# Substitutions in a minibinder against a DUF1318 protein

The target was the DUF1318 domain-containing protein from *Dissulfuribacter thermophilus*.

Target sequence: MFFVGMNYSAFAVDPIKEAKARMLKRIPAILELKQKGIVGENNRGFLELIRQDKRAKKLVDDENRDRRIIYAFISKQQGVSIDVVERLRAKQIRHKARPGEWLQDQTGRWYKKR

Starting binder sequence: MSKKEIELAEEAIDFQIDLLLLEFDVVIEKYKKAGSNKEAYLEALEEAANGAFEAAKEIAEAAKEDGVPEKIRKRLAKQIDAILKAYKKAKQ

All structures and binding outcomes described here were computed, not measured.

## The middle of the binder's second helix

The first trial, F15L/D18S/L19E, left predicted affinity essentially unchanged, and the starting sequence remained the working design. Binder L15 covered target M23, L24 and I27, as phenylalanine had. S18 replaced the salt bridge to target K96 with a hydrogen bond, while E19 formed a new salt bridge with target K20. The gain and loss may have offset each other.

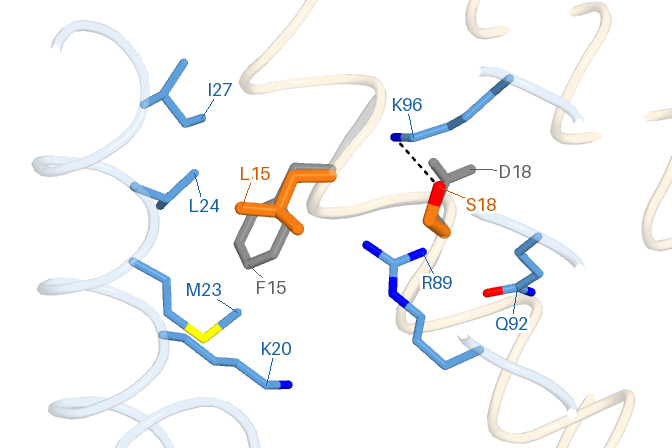
Binder F15L/D18S, with old side chains in gray, new ones in orange and target residues, including M23, L24, I27 and K96, in blue. Only one of the repeated predictions is pictured each time, with dashes for its possible hydrogen bonds; only those that persist from model to model count as bonds in the text.

With A12->G/L76->I/A82->E, predicted affinity rose, and this variant became the working design. Binder position 12 only grazed target L24 and I27 before and after, and positions 76 and 82, in the fourth helix, made no lasting contact with the target. The contacts did not explain the gain.

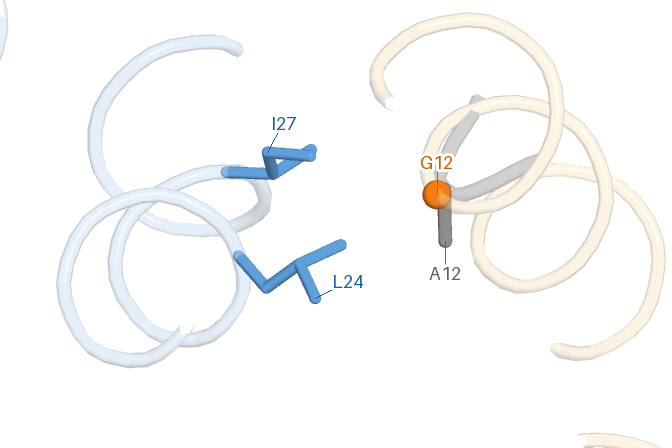
Binder A12->G beside target L24 and I27.

Next, D18->E/L22->V/D25->H/E29->A weakened the modelled interaction. Binder L22 had rested against target I74, L88 and R89, but the shorter valine reached only R89, and A29 gave up contact with target V84 and L88. E18 formed its salt bridge with target R89 instead of K96. Reduced coverage of the hydrophobic surface around target L88 was a plausible cause.

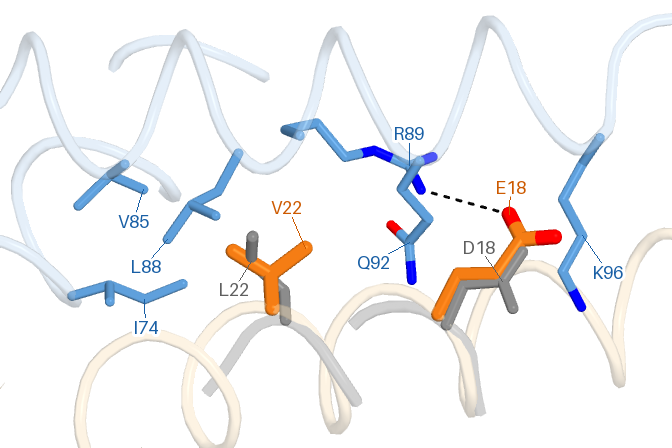
Binder D18->E/L22->V among target I74, L88, R89 and K96.

Computed binding also went down with E11->D/D18->E/L19->V/L21->Y. Binder D11 kept the salt bridge to target R98 but no longer reached L31, V19 drew back from target K20 and I70, and E18 lost the backbone hydrogen bond to target Q92. These losses apparently outweighed an added salt bridge to target R89 and broader packing by binder L22.

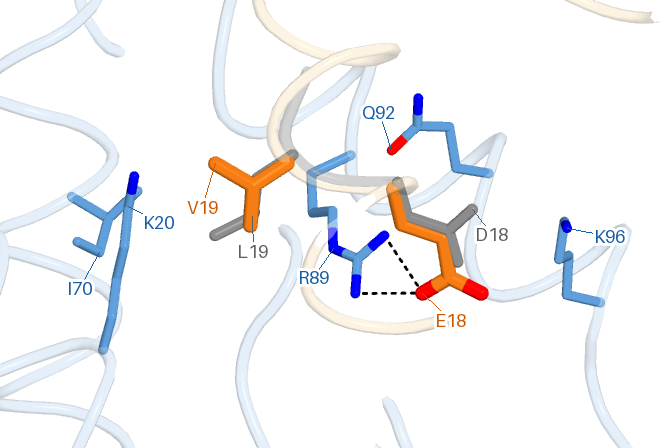
Binder D18->E/L19->V with target K20, I70, R89, Q92 and K96.

The G12->A/D14->A/D18->S variant had lower predicted affinity. It removed two binder carboxylates near target K96, including the one that formed the salt bridge, although S18 gained a hydrogen bond to target R89. Poorer charge complementarity may have contributed, as may the return to alanine at binder position 12. Serine at 18 had been tolerated in the first trial alongside different substitutions.

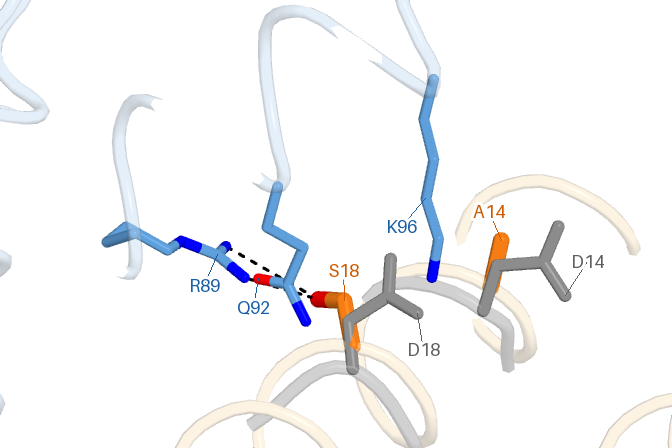
Binder D14->A/D18->S near target R89, Q92 and K96.

## The binder's first helix and the surface around target L24

K3->L/A9->T/K78->E/K88->E was predicted to strengthen binding, and all four substitutions entered the working design. Binder K3 had made no stable contact, whereas L3 lay against target A21, L24 and K25. Binder I6 also met target L24, while binder L8 left target P28. The added nonpolar packing offered the most direct explanation. The other substituted residues stayed clear of the target, though the glutamates may have suited its net positive charge.

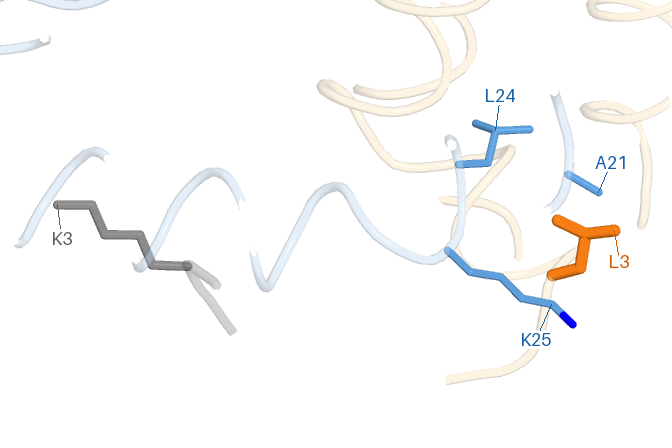
Binder K3->L against target A21, L24 and K25, with the old binder superimposed on the new pose.

Predicted affinity fell sharply with I6->K/L21->V/E29->R. Binder position 6 moved from target L24 to K25, exchanging a hydrophobic pairing for one between two lysines. R29 still leaned on target L88, and V21 remained peripheral. Lost nonpolar contact and extra positive charge against a basic target were both possible causes.

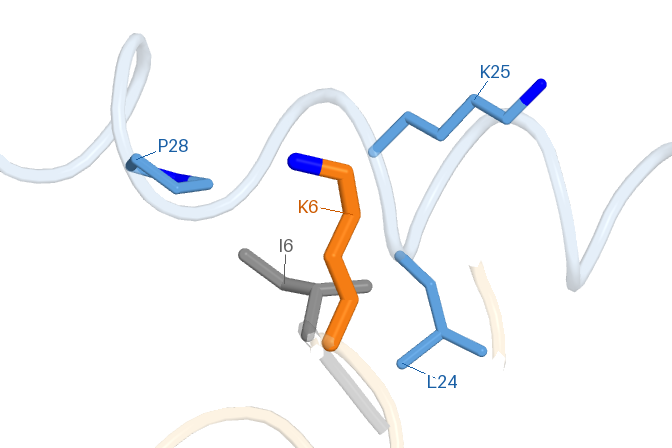
Binder I6->K near target L24, K25 and P28.

After L3->F/Q16->R/L19->G, the modelled interaction was much weaker. Binder F3 retained target A21 and L24 but not K25, and R16 found no steady partner. G19 had no side chain to set against target K20. Glycine may also have loosened the binding helix, although the working design accommodated one at position 12.

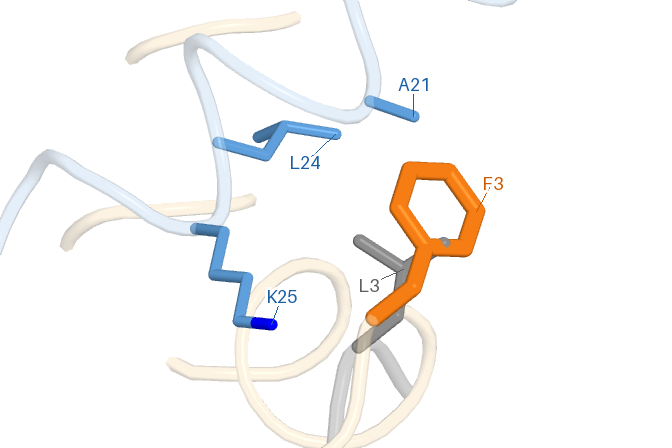
Binder L3->F facing target A21, L24 and K25.

## The surface around target V80 and L88

I6->V/K30->S/Q79->Y lowered computed binding substantially. Binder K30 had stretched along target Q78 and V80 and donated a hydrogen bond to the Q78 backbone, whereas serine only brushed these residues. Binder E29 also lost contact with target L88. Because V6 still met target L24 and binder Q79 had been marginal, the shortened side chain at 30 was the likeliest contributor.

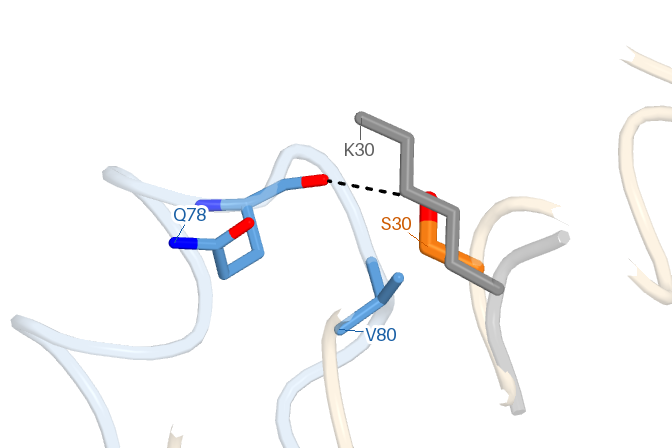
Binder K30->S beside target Q78 and V80.

For D18->E/D25->S/V26->T/E29->K, predicted affinity was far lower. Binder V26 had nestled among target I74, Q78, V80, V85 and L88. Threonine, similar in shape but polar, lost I74 and V85, suggesting that a hydroxyl suited this largely hydrophobic site poorly. In addition, S25 withdrew from target L88, E18 shifted its salt bridge from target K96 to R89, and binder L3 lost target L24.

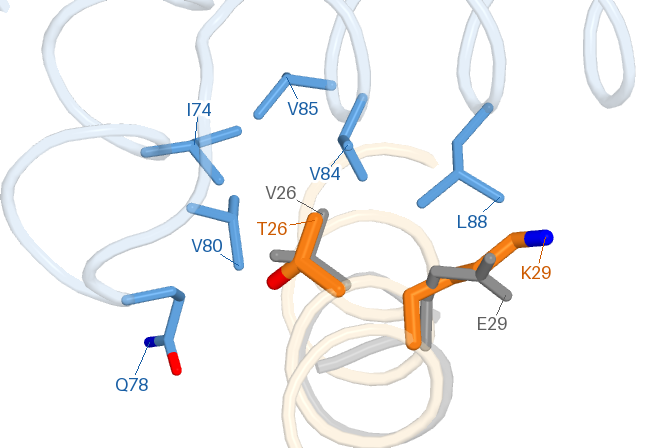
Binder V26->T/E29->K with target I74, Q78, V80, V85 and L88.

## The central face, from target M23 to K96

F15->V/D18->A/E23->T was predicted to weaken binding. Binder F15 had spanned target M23, L24 and I27, while valine reached only I27. A18 kept the backbone hydrogen bond to target Q92 but could not pair with K96, and T23 only skimmed target I74. Each smaller side chain gave up contact, so the cost may have been shared.

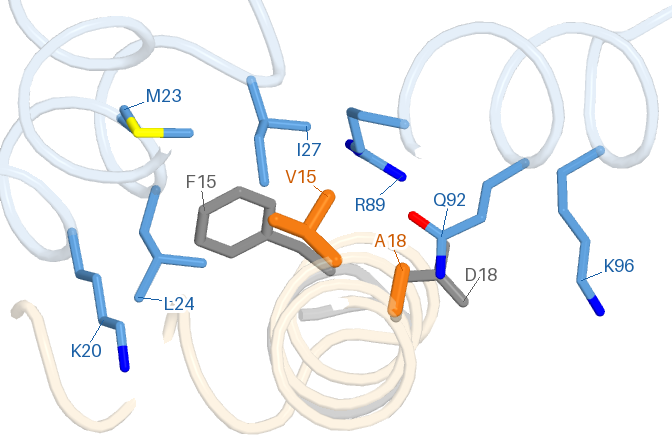
Binder F15->V/D18->A with target M23, L24, I27, Q92 and K96.

Computed binding dropped steeply with D18->I/L21->S/L22->V. The complex could not be modelled reliably, leaving the new contacts unknown. In the working design, binder D18 paired with target K96 and L22 lay against target I74, L88 and R89. Removing that charge while shortening the leucine could have undermined the centre of the interface.

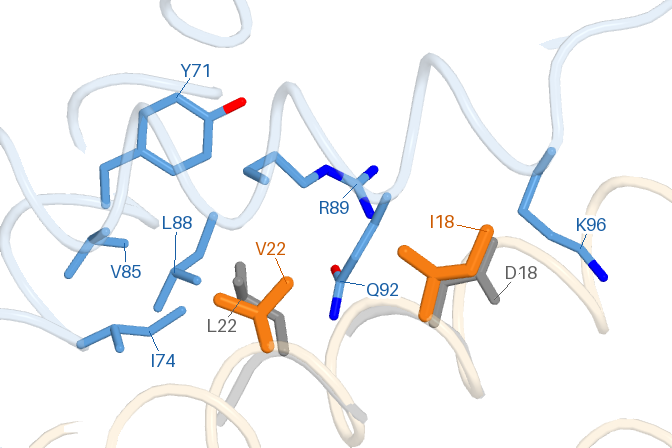
Binder D18->I/L22->V near target I74, L88, R89 and K96.

The modelled interaction got weaker with L21->H/D25->M/Q79->R. Binder M25 kept contact with target L88 and added Q92, while H21 stayed at the margin. R79, however, brought a positive charge close to target K96, and the repulsion may have outweighed the extra packing.

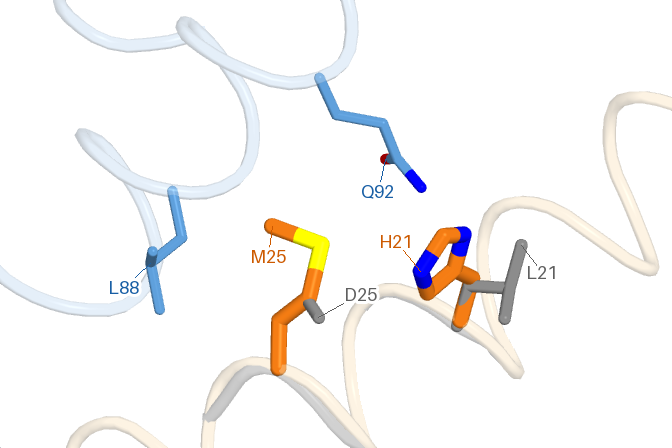
Binder L21->H/D25->M beside target L88 and Q92.

A large fall in predicted affinity followed I6->V/F15->K/D25->S. Binder K15 still lay along target L24 and I27, but it lost M23 and placed its charge near target R67 and R89. S25 also loosened its contact with target L88. Since leucine had preserved the packing at binder position 15, the site appeared to favor a large nonpolar residue, not necessarily an aromatic one.

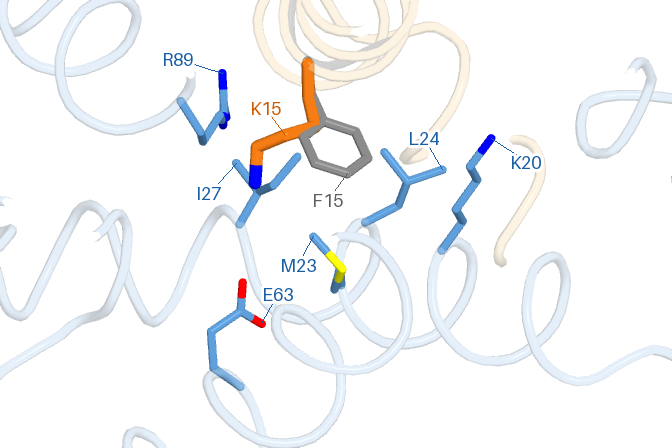
Binder F15->K among target M23, L24, I27 and R89.

## The site between target I74 and V85

With L19->Q/V26->E/K30->Q, computed binding went down markedly. Binder E26 lost target V85 and L88, and Q30 lost the hydrogen bond to the backbone of target Q78. Q19 stayed against target K20, but binder D18 parted from target Q92. A carboxylate is costly to strip of water, so placing one in the hydrophobic site probably contributed.

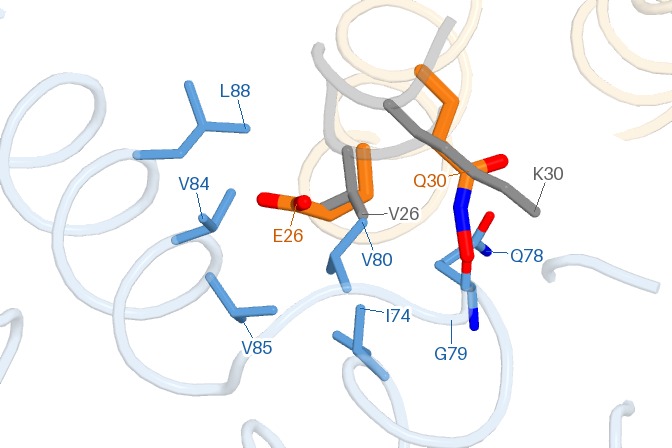
Binder V26->E/K30->Q with target I74, Q78, V80, V85 and L88.

L3->F/F15->T/E23->R/V26->R was predicted to weaken binding greatly. No dependable model of the complex emerged, so only the former contacts offered clues. Threonine was probably too small and polar to replace binder F15 against target M23, L24 and I27. The arginines added bulk and positive charge where binder E23 and V26 had met target I74.

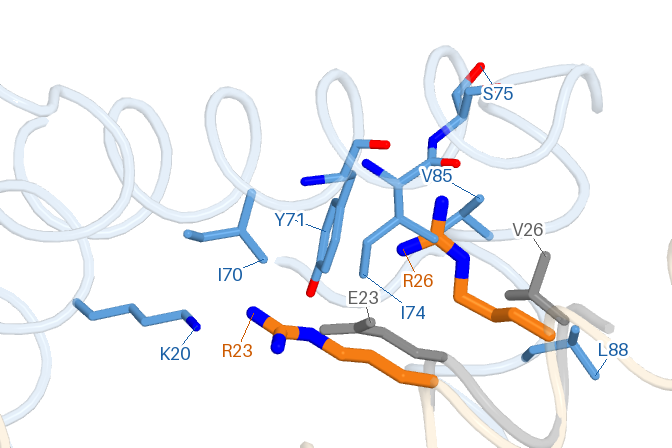
Binder E23->R/V26->R near target I74, V85 and L88, with the variant superimposed on the earlier design's pose.

## The whole interface

The best design carried A12->G/L76->I/A82->E and K3->L/A9->T/K78->E/K88->E. Its predicted affinity was far higher than that of the starting design, and its interface was modelled with confidence.

Final binder sequence: MSLKEIELTEEGIDFQIDLLLLEFDVVIEKYKKAGSNKEAYLEALEEAANGAFEAAKEIAEAAKEDGVPEKIRKRIAEQIDEILKAYEKAKQ

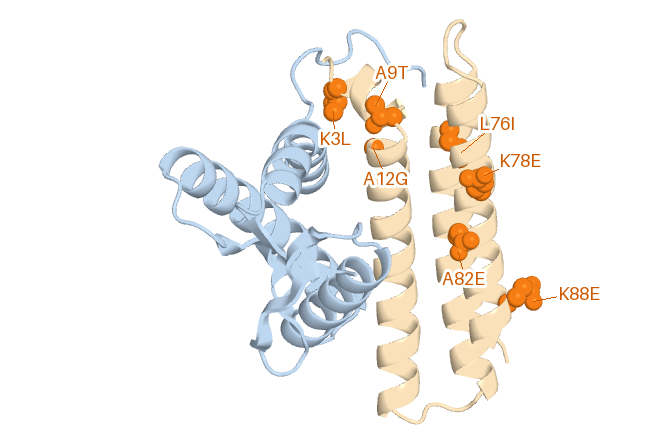
The final complex, with the target in pale blue, the binder in pale orange and side chains that differ from the start as orange spheres.

Because substitutions came in groups, preferences at single positions remained inferences. The predictions favored a hydrophobic stripe along the binder's second helix: phenylalanine or perhaps leucine at 15 for target M23, L24 and I27, leucine at 22 for target I74 and L88, and valine at 26 for the site around target V80 and V85. Binder L3 and I6 extended this nonpolar surface over target L24.

Around the stripe, the predictions favored binder E11 and D18 paired with target R98 and K96, and a long hydrogen-bond donor, K30, reaching the backbone of target Q78. They disfavored shortening the main packing side chains, placing polar or charged groups at binder positions 15 and 26, and adding positive charge near the target's lysines and arginines.